# Designing a minibinder against Immunity protein 53

The target is Immunity protein 53 from an unclassified Streptomyces, possibly just one domain of it.

Target sequence: MTEPGPRVTVTLPGGGTTEGRLHGRRRDADGRWWYEVSIAVPAAAARPIDGEDYTAVPTALDDADGWILQARPATKVLLLHRADCWATAGRLTPATTDQAADFIKHGWAEACDVCNPDP

Starting binder sequence: SNYRVTVEPLPVESPDDIAALIRLVDEDGNRYSVVARISPERGIELEPDEAARRLSPAELEDVEAVALLALKFFALAVHYARQ

Predicted structure:
């Protein structure tokens, strides 16, 4: 829905600034306050840490409730995908959750076996 | 190719059938149409017109893909109208 937390300006090492979202505050044993902030960075500004597993990190698209229907004229049965499926091809159109569910119910679409959509 | 698509309902003999004339206009103004039907007995039938049948196989497949999407969204709208 919306991103949680109010915005804050964060000063970076070297004196530049960026905008983040404040998610929490904590006080350490020395009585100093720490803010827990998320920031968005270009992918080039971040690199993986060895040993971490990133496969479950979602890829967010601009459609929060998005499903994608793929036309397959040879079979005449649409192929339903999650919006983040990368196995799409051909003519694509978005669908709402209710539309996607109804297409499956009527047998007018079937689920992609790569992304396993369940509207 | 981008198409402007219109859907004109066609008469049906049974309330379980769906029929529509799907009209497409491409970016150059060329016109194509597909008579499209859904029935319980015959499934889905797409009948492109002569102009569409003269297209290359890849372009005809694209026209049929658009017509198929238009037909199924039209069928869903008919379903909702009957609530």
């Amino acid at each position: 829905m919306t991103e949680p937390g109010p915005r804050v300006t964060v000063t970076l090492p070297g004196g530049g600034t960026t905008e983040g979202r404040l998610h929490g505050r904590r006080r350490d044993a020395d009585g100093r306050w720490w803010y827990e902030v998320s920031i968005a960075v270009p992918a080039a500004a971040a690199r993986p840490i060895d040993g971490e597993d990133y496969t479950a990190v979602p890829t967010a698209l601009d459609d929060a409730d998005g499903w994608i229907l793929q036309a397959r004229p040879a079979t005449k049965v649409l192929l339903l995908h999650r919006a983040d499926c990368w196995a799409t091809a051909g003519r694509l159109t978005p669908a709402t959750t209710d539309q996607a569910a109804d297409f499956i119910k009527h047998g007018w679409a079937e689920a992609c076996d790569v992304c396993n959509p369940d509207p | 190719s981008n198409y402007r698509v219109t859907v004109e309902p066609l008469p049906v003999e049974s309330p379980d059938d769906i029929a529509a004339l799907i009209r497409l206009v491409d970016e150059d103004g060329n016109r194509y149409s597909v008579v499209a039907r859904i029935s319980p007995e015959r499934g889905i039938e797409l009948e492109p017109d002569e102009a569409a049948r003269r297209l290359s196989p890849a372009e005809l497949e694209d026209v049929e893909a658009v017509a198929l999407l238009a037909l199924k969204f039209f069928a869903l709208a008919v379903h909702y109208a009957r609530q």

All structures here are models, and every effect on binding is an estimate untested by experiment.

## 1. Ala75Gly

Ala75, in the binder's second helix, rests against target Trp108. Does Ala75Gly sacrifice binding strength?

Result: No, predicted strength improves. Glycine only grazes Trp108, so the contacts do not explain the gain. This variant becomes the template, the best design so far, on which substitutions are made until another beats it.

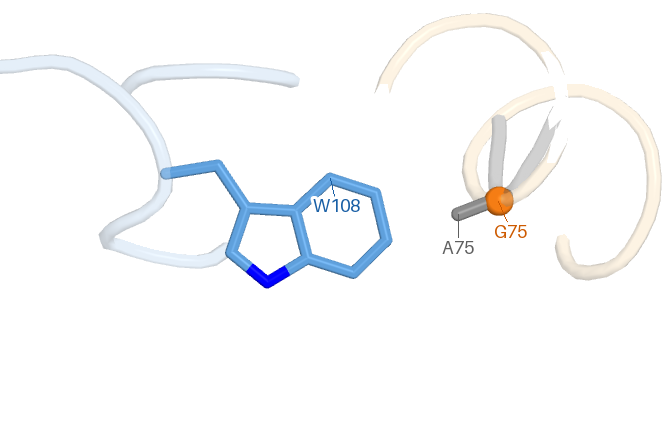
Ala75Gly beside target Trp108, with the old side chain gray, the new one orange and target residues blue. Only one of the repeated predictions is pictured each time, with dashes for its possible hydrogen bonds; the text counts only contacts that most of the models share.

## 2. Tyr80Arg

Near the end of that helix, binder Tyr80 hydrogen-bonds to target Asp102. Does Tyr80Arg strengthen binding?

Result: No, predicted binding gets much weaker. Arginine could in principle pair with aspartate, but the model finds no reliable placement, leaving the cause unclear.

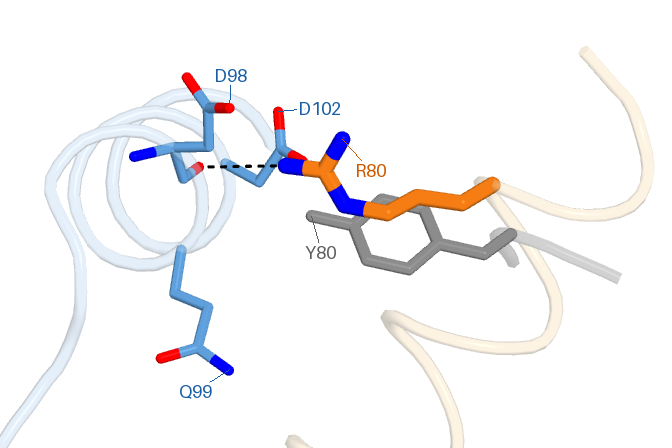
Tyr80Arg with target Asp98, Gln99 and Asp102.

## 3. Leu46Glu

Leu46, in the binder's fourth strand, only brushes target Lys76. Does Leu46Glu hurt or help binding?

Result: It hurts badly in the prediction. Glutamate stays at the margin of Lys76. Binder Ile18 and Leu76 gain contact with target Trp108, but binder Ala65 loses target Pro73 and Arg91, and binder Leu68 loses target Leu78. A charge here may disturb the packing that positions the helix.

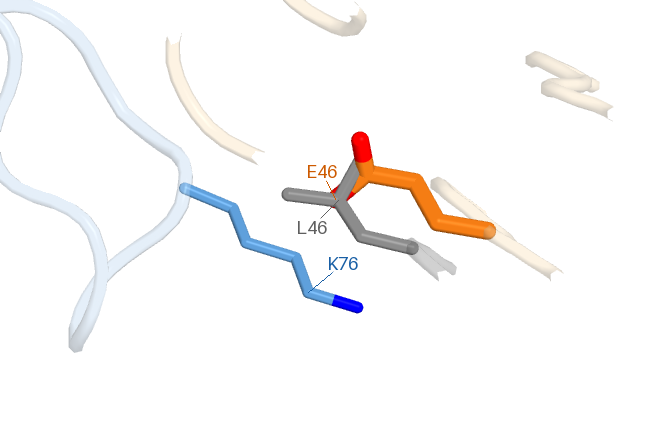
Leu46Glu near target Lys76.

## 4. Glu61Tyr

Early in the second helix, binder Glu61 lies against Pro73 in a target loop. Is the binder worse after Glu61Tyr?

Result: No, it is predicted to bind better, and Tyr61 joins Gly75 in the template. Tyrosine touches the same proline, and its flat ring probably suits that nonpolar surface better than a carboxylate does.

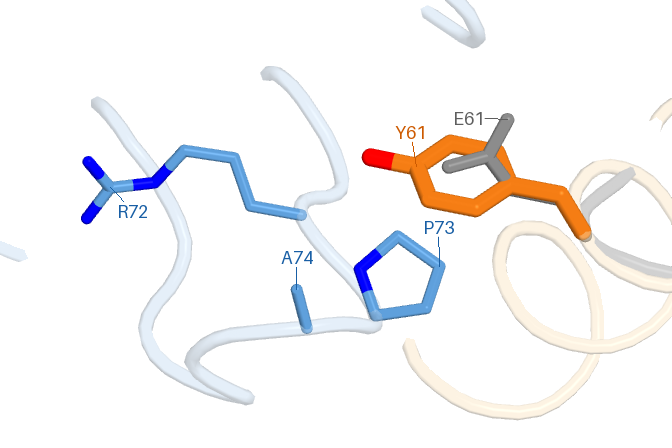
Glu61Tyr with target Arg72, Pro73 and Ala74.

## 5. Gly75Ala

Binder Gly75 makes little contact with target Trp108. Is restoring alanine with Gly75Ala a good or bad idea for binding?

Result: A bad idea; predicted binding drops. Binder Ala75 and Leu76 gain contact with Trp108, while binder Ile38 loses it. The methyl group may shift how the tryptophan sits against the binder.

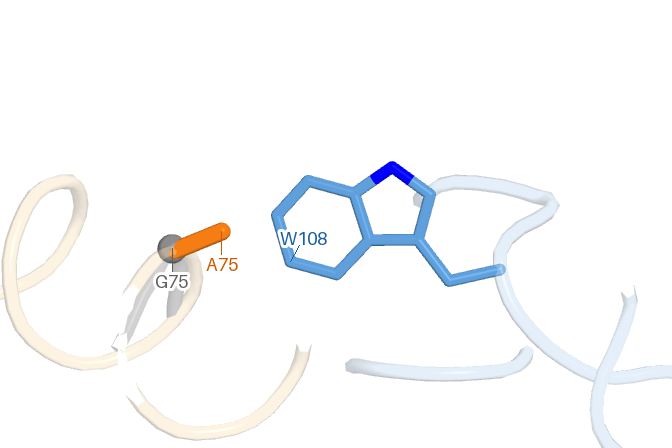
Gly75Ala beside target Trp108.

## 6. Lys72Leu and Tyr80Arg

Mid-helix, binder Lys72 hydrogen-bonds to the backbone of target Lys76 and Trp108 and lies against Leu78, Phe103 and Trp108. Binder Tyr80 touches and hydrogen-bonds to target Asp102. Would Lys72Leu with Tyr80Arg bind more weakly than the template, or more strongly?

Result: Much more strongly, the model predicts, and both substitutions enter the template. Leu72 gives up the hydrogen bonds but keeps all three hydrophobic neighbors. Arg80 forms a salt bridge with Asp102 and a hydrogen bond to the backbone of target Asp98, while binder Phe73 loses target Gln99.

Leucine plausibly spares the cost of burying a charge. However, it is not tested alone, and Tyr80Arg fared poorly on an earlier template, so neither can take sole credit.

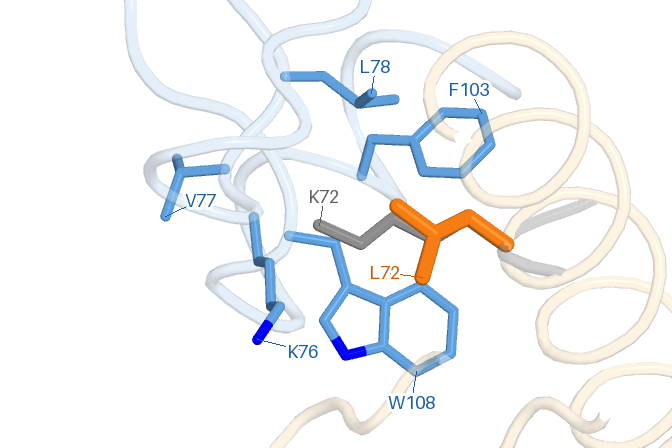
Lys72Leu among target Lys76, Val77, Leu78, Phe103 and Trp108.

## 7. Leu72Pro

Binder Leu72 now nestles among target Leu78, Phe103 and Trp108. Does Leu72Pro sacrifice binding strength?

Result: Yes, predicted strength falls sharply. Proline touches the same residues, but contacts shift elsewhere: binder Leu69 loses target Leu78, and Arg80 loses its bond to target Asp98. Lacking a backbone NH, proline probably distorts the helix.

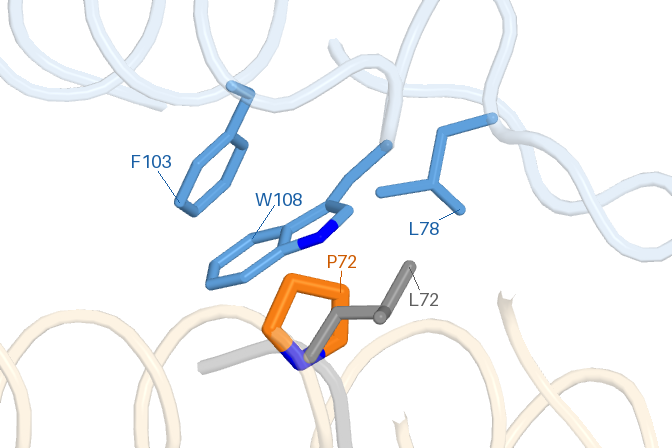
Leu72Pro with target Leu78, Phe103 and Trp108.

## 8. Glu45Gln and Gly75Ala

Glu45, in the binder's fourth strand, has no lasting target contact, and Gly75 skims target Trp108. Do Glu45Gln and Gly75Ala together strengthen binding?

Result: No, predicted binding stays about the same, so the template stands. Gln45 makes no stable contact either, and Ala75 meets Trp108. Alanine's earlier penalty is not evident in this combination.

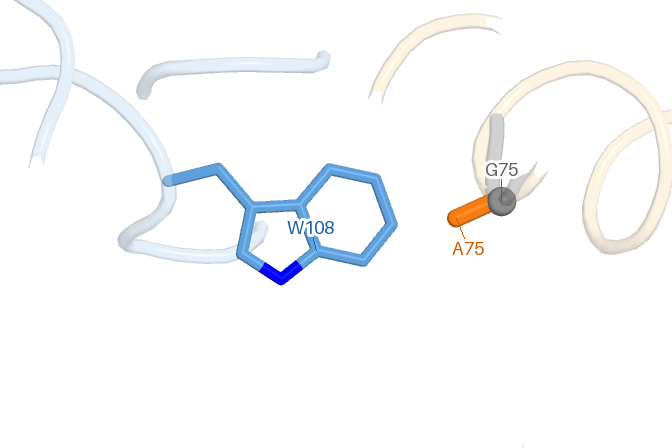
Gly75Ala next to target Trp108.

## 9. Leu69Ile

The binder's helical Leu69 contacts target Ala71, Leu78 and Thr93. Does Leu69Ile hurt or help?

Result: Neither, by prediction. Isoleucine keeps Ala71 and Thr93 but loses Leu78. A hydrophobic side chain of the same size seems sufficient, perhaps because binder Leu68 and Leu72 also cover Leu78.

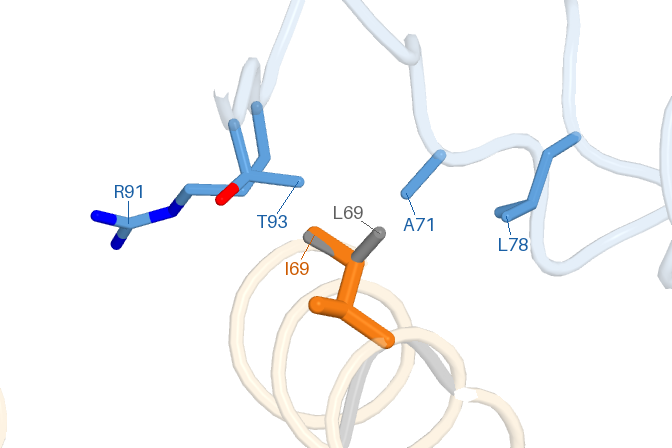
Leu69Ile with target Ala71, Leu78, Arg91 and Thr93.

## 10. Glu45Gln and Leu69Ile

Binder Glu45 has no regular partner on the target, whereas Leu69 reaches target Ala71, Leu78 and Thr93. Is the binder worse after Glu45Gln plus Leu69Ile?

Result: No, it is expected to bind about the same. Ile69 again loses only Leu78, and Gln45 finds no partner, so the pair behaves like Leu69Ile alone.

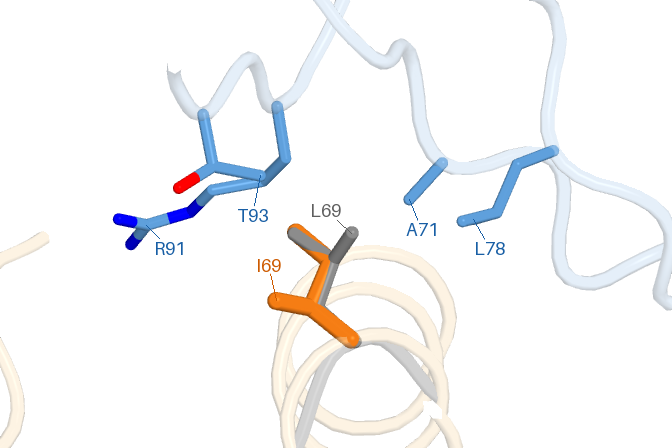
Leu69Ile amid target Ala71, Leu78, Arg91 and Thr93.

## 11. Ile18Phe

From the binder's second strand, Ile18 touches target Trp108. Is Ile18Phe a good or bad idea?

Result: A bad idea; computed binding declines. Phenylalanine keeps no stable target contact. Aromatic rings can stack, but this one may be too bulky to fit where isoleucine does.

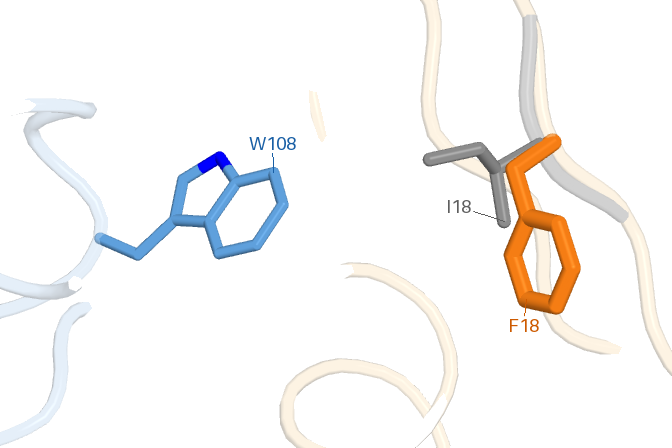
Ile18Phe and target Trp108.

## 12. Ile44Thr and Glu45Gln

In the fourth strand, binder Ile44 leans on target Lys76, while Glu45 lacks a consistent contact. Would Ile44Thr with Glu45Gln bind more weakly or more strongly?

Result: Probably neither; the predictions are roughly equal. Thr44 keeps the Lys76 contact, and Gln45 just brushes that residue. Threonine is β-branched like isoleucine, which likely suits the strand.

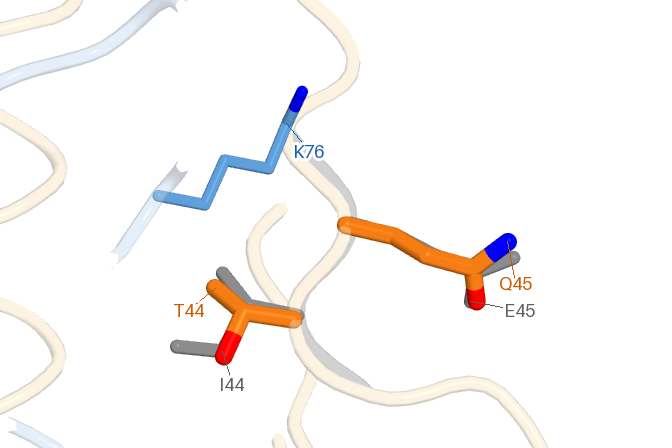
Ile44Thr and Glu45Gln near target Lys76.

## 13. Ile44Thr

The template still has Ile44 against target Lys76. Does Ile44Thr alone sacrifice binding strength?

Result: No, predicted strength is preserved. Threonine holds the contact, suggesting that this spot beside a charged residue need not be wholly hydrophobic.

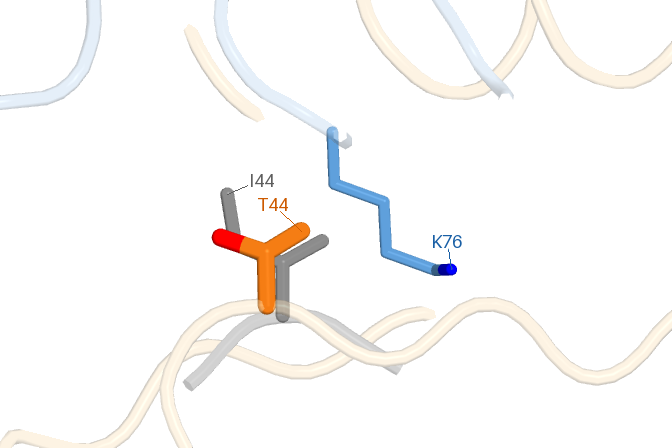
Ile44Thr beside target Lys76.

## 14. Gly75Ala

Binder Gly75 still has minimal contact with target Trp108. Does Gly75Ala alone strengthen binding, now that Leu72 and Arg80 are present?

Result: No, modeled binding stays about the same, and glycine remains. Alanine touches Trp108 without other contacts shifting. Glycine's earlier advantage apparently depends on the surrounding residues.

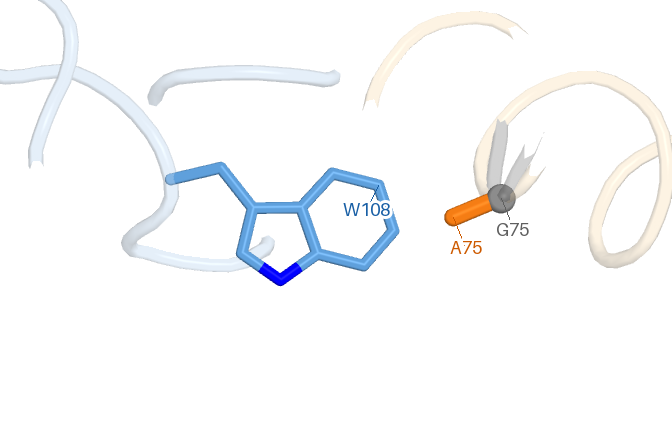
Gly75Ala against target Trp108.

## 15. Leu72Ser

Binder Leu72 bridges target Leu78, Phe103 and Trp108. Does Leu72Ser hurt or help?

Result: It hurts predicted binding. Serine reaches only Phe103, and new contacts from binder Leu68 to target Ala71 and Arg72 do not compensate. A small polar side chain probably leaves the hydrophobic patch underfilled.

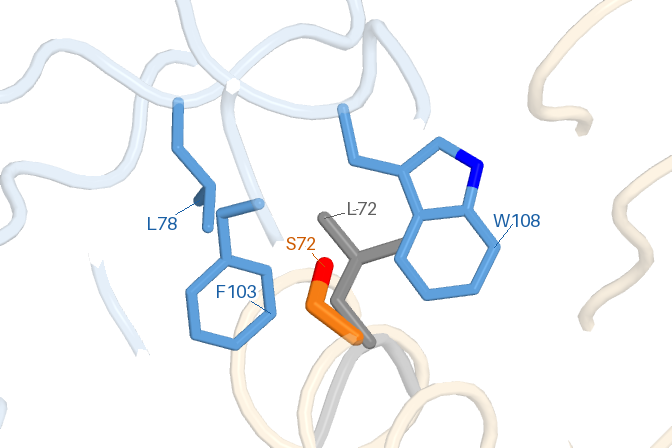
Leu72Ser with target Leu78, Phe103 and Trp108.

## 16. Ala65Leu

The binder's helical Ala65 sits against target Pro73 and Arg91. Is the binder worse after Ala65Leu?

Result: Yes, it is predicted to bind far worse. Leucine keeps Arg91 but trades Pro73 for Ala71, and binder Glu64 also loses Pro73. Despite gains elsewhere, including a backbone hydrogen bond from binder Ile44 to target Lys76, the extra bulk seems to push the helix off the proline.

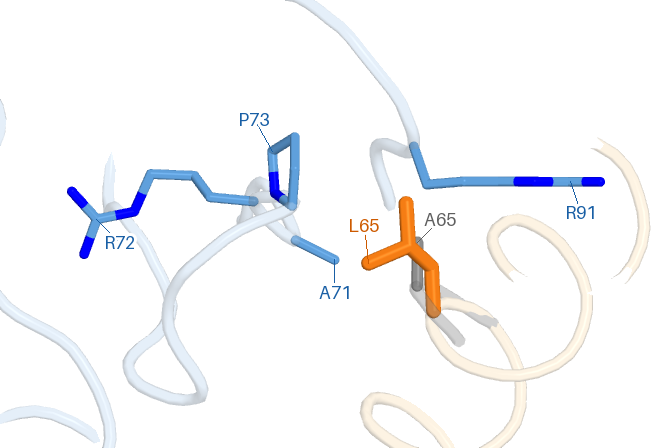
Ala65Leu with target Ala71, Arg72, Pro73 and Arg91.

## 17. Glu45Gln

Binder Glu45 does not regularly meet the target. Is Glu45Gln by itself a good or bad idea?

Result: Neither, really; predicted binding holds steady. Gln45 stays clear of the target, though binder Tyr3 picks up target Arg91. The charge at position 45 appears unimportant.

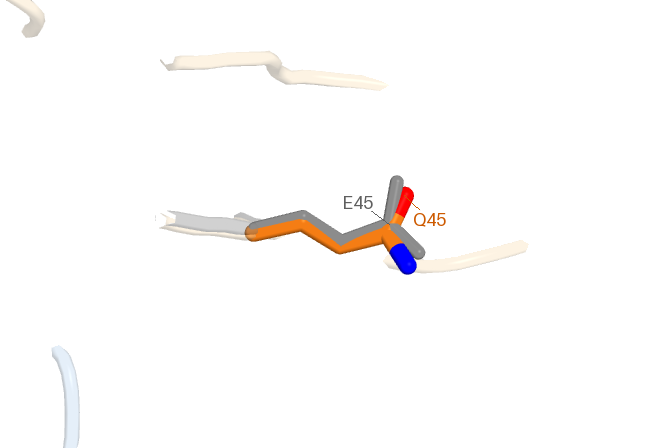
Glu45Gln, with no target residue close enough to draw.

## 18. Ile44Thr and Ala77Glu

Binder Ile44 touches target Lys76, while Ala77, in the second helix, has no persistent target contact. Would Ile44Thr with Ala77Glu bind more weakly or more strongly?

Result: Probably neither; the modeled strengths are similar. Thr44 retains Lys76, and Glu77 finds no target partner. Binder Arg80 loses its bond to the backbone of target Asp98, suggesting that this bond is dispensable.

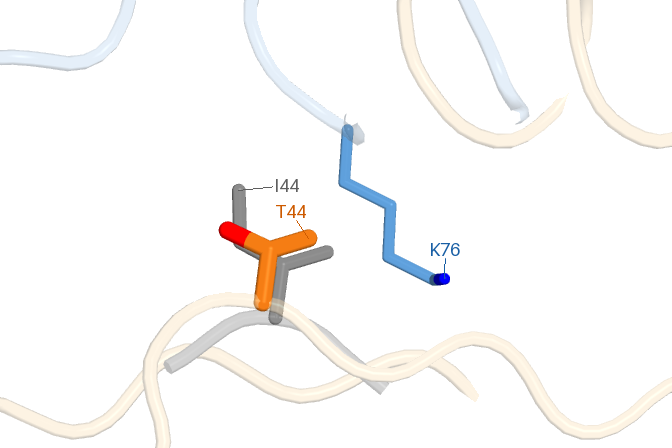
Ile44Thr next to target Lys76.

## What this target wants from a binder

The best design is variant 6, which carries Glu61Tyr, Lys72Leu, Ala75Gly and Tyr80Arg. Its interface is confidently modeled, and it is predicted to bind far better than the starting design.

Final binder sequence: SNYRVTVEPLPVESPDDIAALIRLVDEDGNRYSVVARISPERGIELEPDEAARRLSPAELYDVEAVALLALLFFGLAVHRARQ

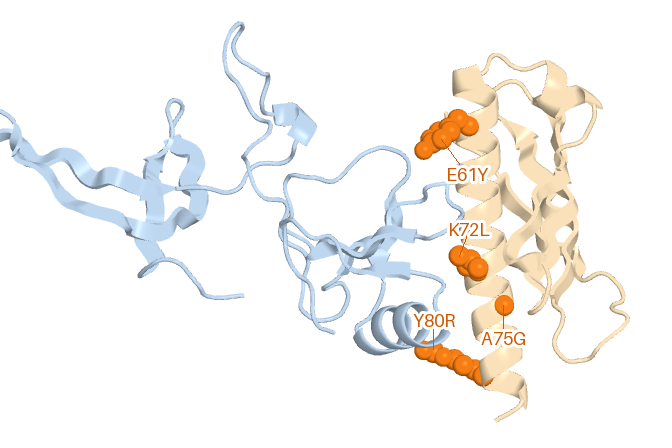
The final complex, with the target pale blue, the binder pale orange and side chains that differ from the start as orange spheres.

The predictions favor an intact helix with a hydrophobic middle. Binder Leu72 covers target Leu78, Phe103 and Trp108, flanked by binder Leu68, Leu69, Phe73 and Leu76. Position 69 also accepts isoleucine. Target Trp108 is further enclosed by binder Ile18, Ile38 and His79, with glycine or alanine acceptable at position 75 in the final design.

At one end of the helix, the models favor tyrosine at 61 and a small alanine at 65 against target Pro73, while binder Asp62 forms a salt bridge with target Arg91. At the other, Arg80 pairs with target Asp102, though it is favored only in designs that also carry Leu72. Binder positions 44, 45 and 77 tolerate the polar substitutions tried.

The predictions disfavor proline or serine at 72, the bulkier leucine at 65 or phenylalanine at 18, and glutamate in place of Leu46, even though that leucine hardly reaches the target.